The target is the molybdopterin synthase sulfur carrier subunit from Flavobacterium.

Target sequence: MTIQIFGNLNDVVNKPFAVTYPVSVGAFKAILLQHFPELRSMSFQIAIDRQMNEDETLLLTENNEIALLPPFSGG

Starting minibinder: SDDAGLTAAEIERLLSNAGSTAELKRVKRILRERFRDNPHLREFEDDARKALRAVDRAKSPRARRRLRRDAKTHLEYYLLVAREIERRAAQ

A model of the two together, with the target as the first chain:
Amino acid sequence: MTIQIFGNLNDVVNKPFAVTYPVSVGAFKAILLQHFPELRSMSFQIAIDRQMNEDETLLLTENNEIALLPPFSGG
Amino acid sequence: SDDAGLTAAEIERLLSNAGSTAELKRVKRILRERFRDNPHLREFEDDARKALRAVDRAKSPRARRRLRRDAKTHLEYYLLVAREIERRAAQ
Repeated sequence: MTIQIFGNLNDVVNKPFAVTYPVSVGAFKAILLQHFPELRSMSFQIAIDRQMNEDETLLLTENNEIALLPPFSGG
Repeated sequence: SDDAGLTAAEIERLLSNAGSTAELKRVKRILRERFRDNPHLREFEDDARKALRAVDRAKSPRARRRLRRDAKTHLEYYLLVAREIERRAAQ
């Protein structure tokens, strides 16, 4: 199970945290915000297994690769 | 020898086949040049640069192999995001 953190998100998501799988993407984001409240004031996007994901109901397992990406749209 | 006109698919093939630090550094340079004016990619380029510097500082062959895989992963996400930016711009 790999969680990859990119860019300035590393300044906030800077310590280990526990997640019990399976977990929905929405619940995973809630766990992140509980551990790292500063994320509430930041935009970020999630990729699952190297695909951009907007489906908060998707279930994650320990076999998924999760990436937290700083915002890159809008220009 | 002219890398400036490569498509994202061609860059992906180069990256997939990159096994050496020099090849990975070449891919990073190609990505920076191909997508040079996109400020949203600066953080991804910086992450990849740091990952490649860590390869140069590796203290053992085992550490170097691990750090090279890490650098390759950073380049794969750089390309992923670059392609997503292009996809969204085409809408």

All structures and changes in binding described here are computed predictions, not measurements.

The first variant is Y77H, and predicted binding is much weaker. Tyr77, on the binder's fourth helix, rests against the target's Phe6, Arg50, Glu65 and Ala67 and hydrogen bonds to Arg50 and Glu65. Histidine keeps some packing but loses both bonds and all contact with Glu65, probably because it cannot reach as far as the tyrosine hydroxyl.

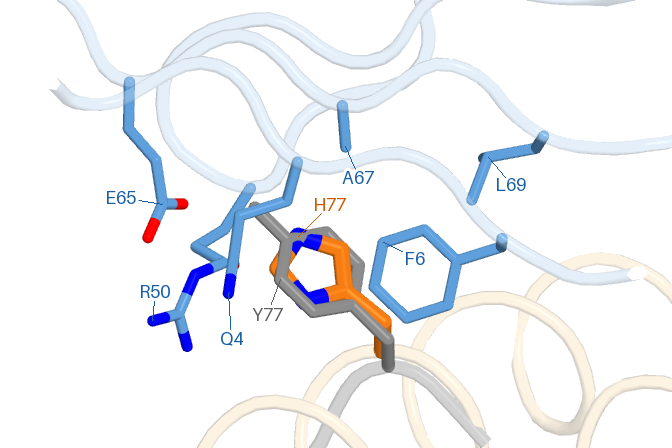
Y77H, with the old side chain in gray, the new one in orange and target residues, including Phe6, Arg50 and Glu65, in blue. Here and below, any dashes link polar atoms that lie close in one sampled model; the discussion ignores those that don't recur across predictions.

With D47L+V81I, the modelled interface deteriorates sharply. Asp47, on the binder's third helix, hydrogen bonds to the backbone of target Gly7, whereas leucine has no polar group to offer and leans on target Phe6 instead. Ile81, on the fourth helix, touches target Leu69 and Phe72 just as valine does. The lost bond is the likelier cause, though isoleucine's extra bulk could contribute.

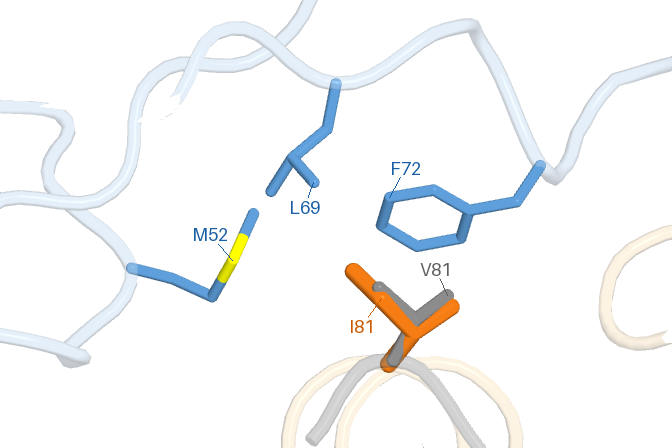
V81I beside target Met52, Leu69 and Phe72.

E76R greatly reduces predicted binding. Glu76, on the fourth helix, forms a salt bridge with target Arg50, and the swap turns that attraction into a meeting of positive charges. The disturbance seems to spread: binder Tyr77 loses its hydrogen bond to Arg50, Val81 its contact with target Leu69, and Arg88 its bond to target Gln45.

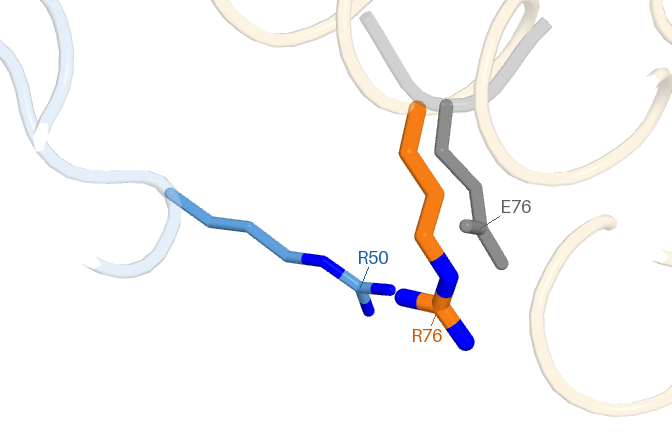
E76R next to target Arg50.

Predicted binding is weaker with F44V. From the third helix, Phe44 lays its ring against a hydrophobic patch made of target Phe6, Leu69 and Pro70. Valine only grazes the first two. It is nonpolar too, but apparently too short to cover the patch.

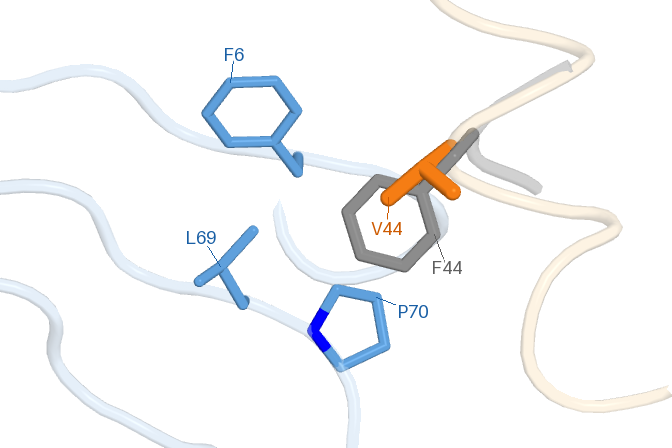
F44V with target Phe6, Leu69 and Pro70.

D47E reduces predicted binding. Glutamate keeps the charge but is one carbon longer, and it loses the bond to the target's Gly7 backbone, merely brushing Gly7 and Asn10. Binder Glu43 also loses its bond to the backbone of target Asn8, and Arg88 its bond to target Ser73. A backbone partner has little freedom to adjust, so length probably matters here. The working design is still the starting sequence.

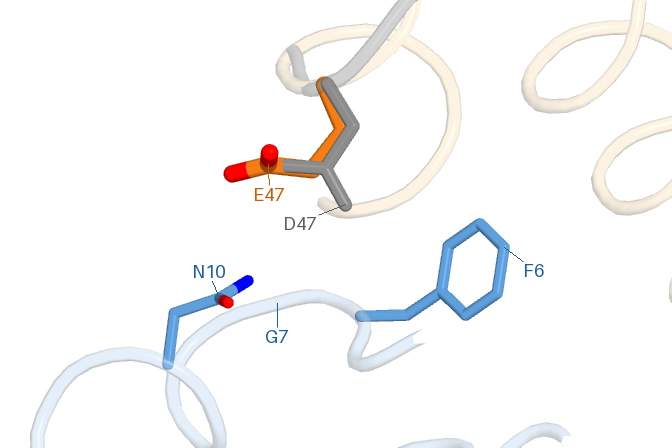
D47E near target Phe6, Gly7 and Asn10.

For E43Q+Y77E, predicted binding is far weaker. Glu43, on the third helix, normally lies against target Gly7, Asn8 and Pro70, but the variant cannot be placed reliably, so its contacts are unknown. Glutamine is a mild change, while Y77E removes a well-packed ring and could bring a negative charge near target Glu65, making it the stronger suspect.

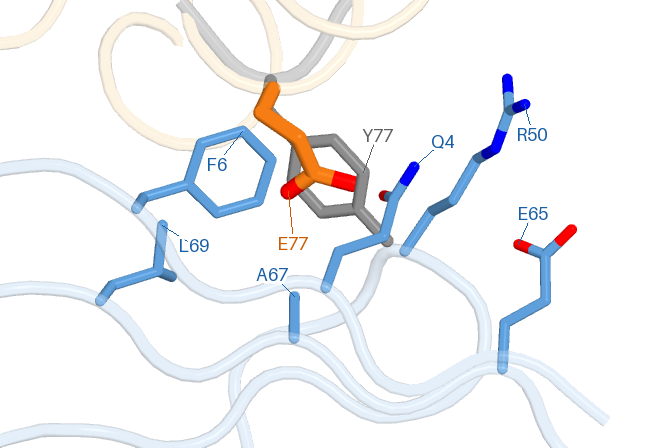
Y77E among target Phe6, Arg50, Glu65 and Ala67.

E10Q+L80F improves the modelled interface. Leu80, on the fourth helix, touches only target Arg50, whereas phenylalanine spreads across Ala47, Arg50, Gln51 and Met52. A broad ring suits the nonpolar parts of these side chains and plausibly explains the gain. Binder position 10, on the first helix, has no lasting target contact before or after, though its share is not tested separately. Both swaps enter the working design.

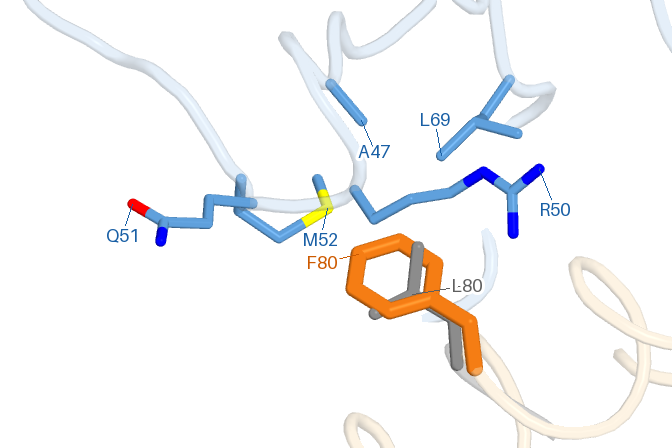
L80F against target Ala47, Arg50, Gln51 and Met52.

E43Y+T73Q weakens predicted binding. Tyr43 keeps the glutamate's contacts with target Gly7 and Pro70 and packs against Asn8, but its hydrogen bond to Asn8 replaces the one to that residue's backbone. On the fourth helix, Gln73 adds a hydrogen bond to target Gln4, which threonine only touches. The contacts do not readily explain the decline, and they show that a new hydrogen bond need not help.

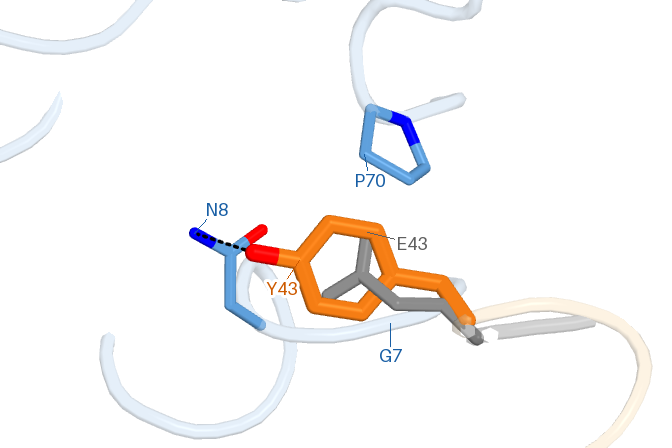
E43Y beside target Gly7, Asn8 and Pro70.

The modelled interface deteriorates badly with F44H+E84K. No dependable pose emerges, so the reasoning rests on the old contacts. Histidine brings a smaller, polar ring to the hydrophobic patch under binder Phe44, and lysine reverses the charge of fourth-helix Glu84, which lies against target Met52 and Phe72. Either could be responsible.

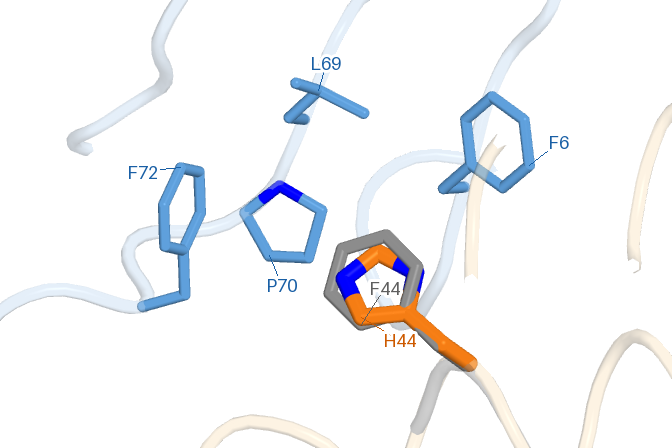
F44H, laid onto the earlier design's pose, with target Phe6, Leu69, Pro70 and Phe72.

F80Y+R88W also leaves predicted binding much weaker. The variant's position on the target is uncertain. Tyrosine adds a hydroxyl to the ring just gained at binder position 80, perhaps where there is no room or partner for it. Tryptophan replaces Arg88, whose long side chain reaches from the fourth helix to touch target Phe72 and hydrogen bond to Gln45 and Ser73, a combination a rigid ring would struggle to match.

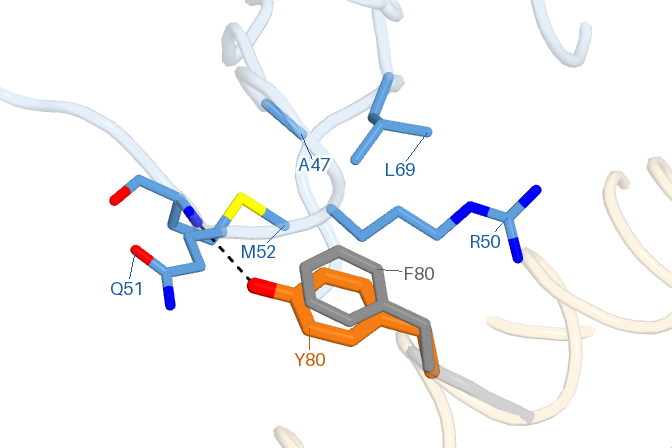
F80Y with target Ala47, Arg50, Gln51 and Met52.

With T73M+E76D, predicted binding is essentially unchanged. Met73 keeps threonine's contact with target Gln4 and adds Phe6, while Asp76 preserves the salt bridge to target Arg50. Set beside E76R, this suggests that charge matters more than length at binder position 76, although the two swaps could offset each other. Neither is kept.

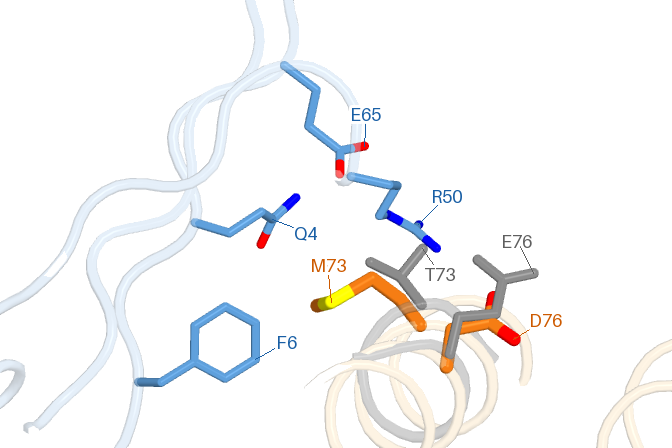
T73M+E76D near target Gln4, Phe6, Arg50 and Glu65.

H74N+E84A reduces predicted binding greatly. His74, on the fourth helix, sits against target Phe6, which asparagine hardly reaches. Ala84 still touches target Phe72 but loses Met52, a reminder that a glutamate can supply packing through its carbon chain. Both swaps shrink the contact surface, and their effects cannot be separated.

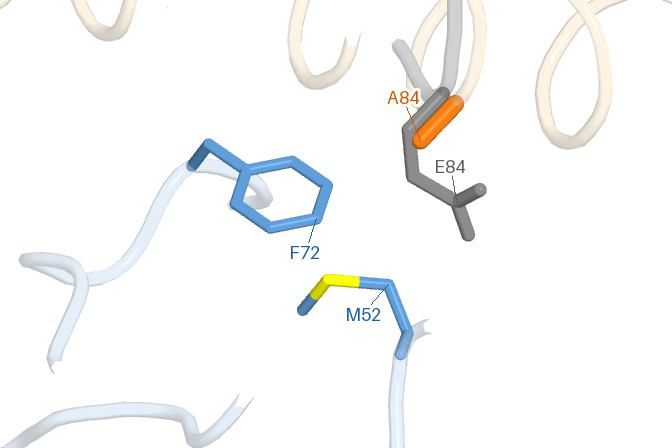
E84A beside target Met52 and Phe72.

Predicted binding is stronger with H40G. His40, on the third helix, rests on target Phe72, while glycine only skims Phe72 and Ser73. Less contact does not itself explain a gain. Perhaps the histidine crowds the target's C-terminal tail, and removing it lets the tail settle. The working design takes up Gly40.

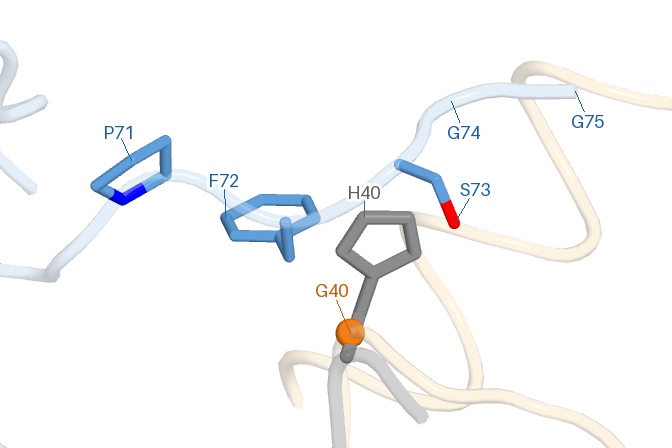
H40G near the target's tail, from Pro71 to Gly75.

D2P+E43Q improves predicted binding. Binder position 2, in the N-terminal loop, makes no persistent target contact as either residue. Gln43 keeps the glutamate's packing on target Gly7 and Pro70 and its bond to the Asn8 backbone, so that bond needs no charge. Binder Arg88 shows a bond to target Ser73 that the preceding design lacks, but the contacts do not reveal which swap helps. Both are carried forward, and the result points further toward Y77E as the problem in E43Q+Y77E.

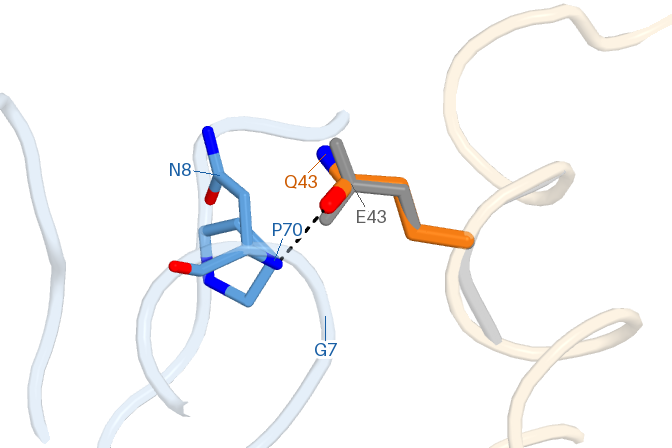
E43Q with target Gly7, Asn8 and Pro70.

Under Y77H+F80Y, the modelled interface deteriorates severely. In the working design, Tyr77 touches target Gln4 as well as its earlier partners, and it shares Arg50 with binder Phe80. Changing both rings leaves no trustworthy pose. Since Y77H alone is costly in the starting design, this says little about F80Y.

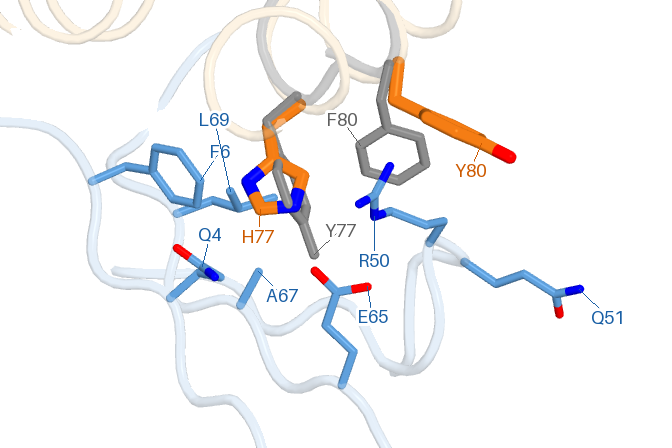
Y77H+F80Y, laid onto the earlier design's pose, with target Phe6, Arg50, Gln51 and Glu65.

Y77K makes predicted binding far weaker. Lysine might in principle pair with target Glu65, but the complex has no well-defined arrangement. A flexible chain probably cannot replace the ring's packing on target Phe6 and Ala67, and its positive charge would lie near Arg50.

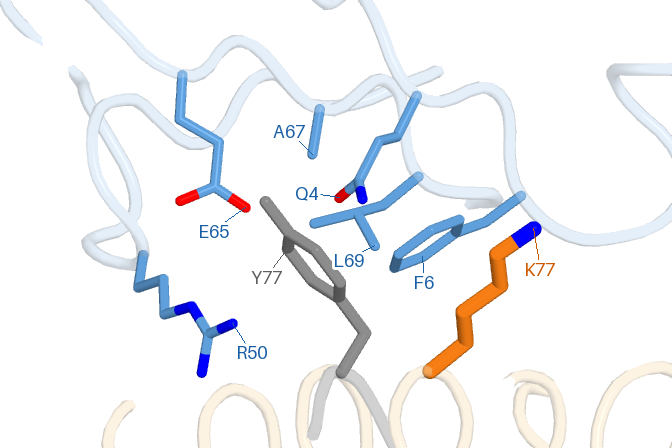
Y77K among target Phe6, Arg50, Glu65 and Ala67.

With F44Y+Y77Q, predicted binding is heavily reduced. Again the placement is too uncertain to read contacts from. Tyr44 would bring a hydroxyl to the target's hydrophobic patch, and Gln77 can hydrogen bond but lacks tyrosine's reach and flat face. Given the other swaps at binder position 77, the glutamine may be enough to explain the loss.

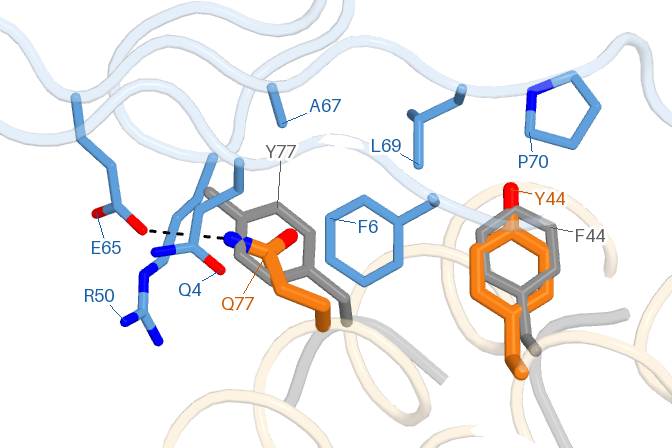
F44Y+Y77Q with target Phe6, Arg50, Glu65, Leu69 and Pro70.

T73A+Y77F produces a large deterioration in the modelled interface. Phe77 keeps all of tyrosine's packing partners but, lacking the hydroxyl, loses the bonds to target Arg50 and Glu65. Ala73 gives up only threonine's faint contacts with target Gln4, Arg50 and Glu65. The hydroxyl is therefore the likelier cause, though it is not tested alone.

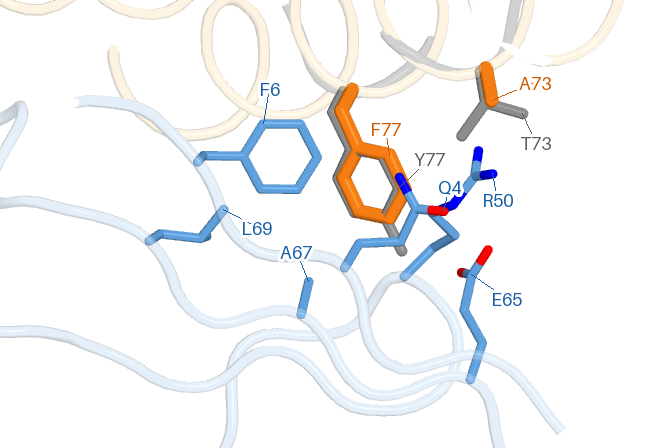
T73A+Y77F near target Gln4, Phe6, Arg50 and Glu65.

Predicted binding is weaker for F80M+E84Q. Binder Met80 touches only target Arg50, as the original leucine does, giving up Ala47, Gln51 and Met52. Gln84 retains the glutamate's contacts with target Met52 and Phe72. The smaller footprint at position 80 is the visible explanation, although losing the charge at 84 may also matter.

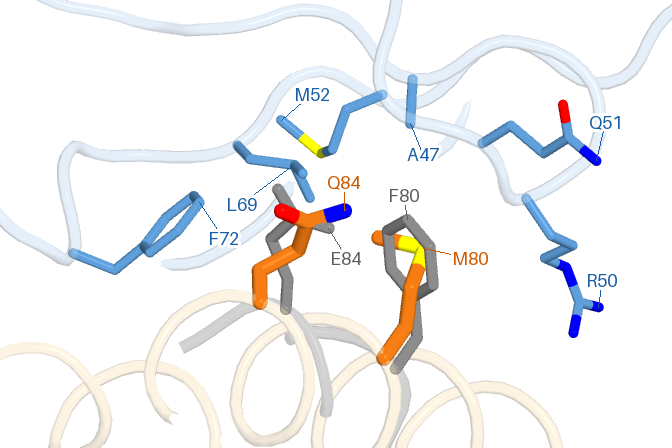
F80M+E84Q with target Ala47, Arg50, Gln51, Met52 and Phe72.

The best design overall carries D2P+E10Q+H40G+E43Q+L80F. Its interface is confidently modelled, and its predicted binding is much stronger than that of the start.

Final sequence: SPDAGLTAAQIERLLSNAGSTAELKRVKRILRERFRDNPGLRQFEDDARKALRAVDRAKSPRARRRLRRDAKTHLEYYLFVAREIERRAAQ

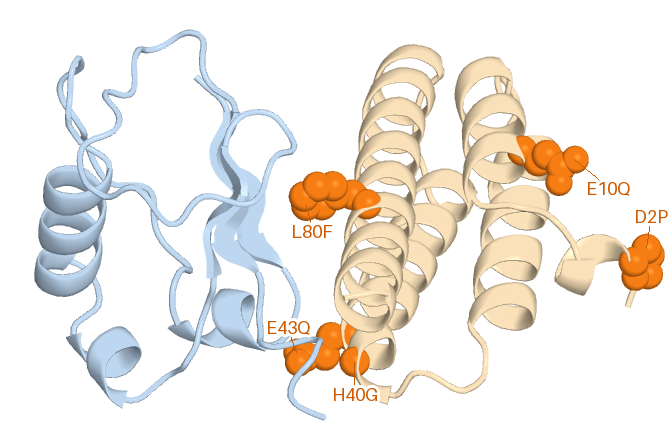
The whole final complex, with the target in pale blue, the binder in pale orange and side chains that differ from the start as orange spheres.

For this target, the predictions favor aromatic packing backed by well-placed polar bonds from the binder's third and fourth helices. The clearest preference is tyrosine at 77, with its ring on target Phe6 and Ala67 and its hydroxyl serving Arg50 and Glu65. Phenylalanine is favored at 44, over the target's Phe6, Leu69 and Pro70, and apparently at 80, across Ala47, Arg50, Gln51 and Met52. Position 76 suits an acid facing target Arg50, position 47 an aspartate for the Gly7 backbone, and position 43 a glutamine or glutamate for the Asn8 backbone.

Around target Phe72, the favored arrangement is glycine at binder position 40, with Val81, Glu84, Ile85 and Arg88 providing the packing, while His74 covers target Phe6. The evidence for those last five is thinner, since they are changed only in pairs or, for Ile85, not at all. The predictions argue against replacing Tyr77, shrinking the rings at 44 or 80, lengthening Asp47, or placing a positive charge beside the target's Arg50.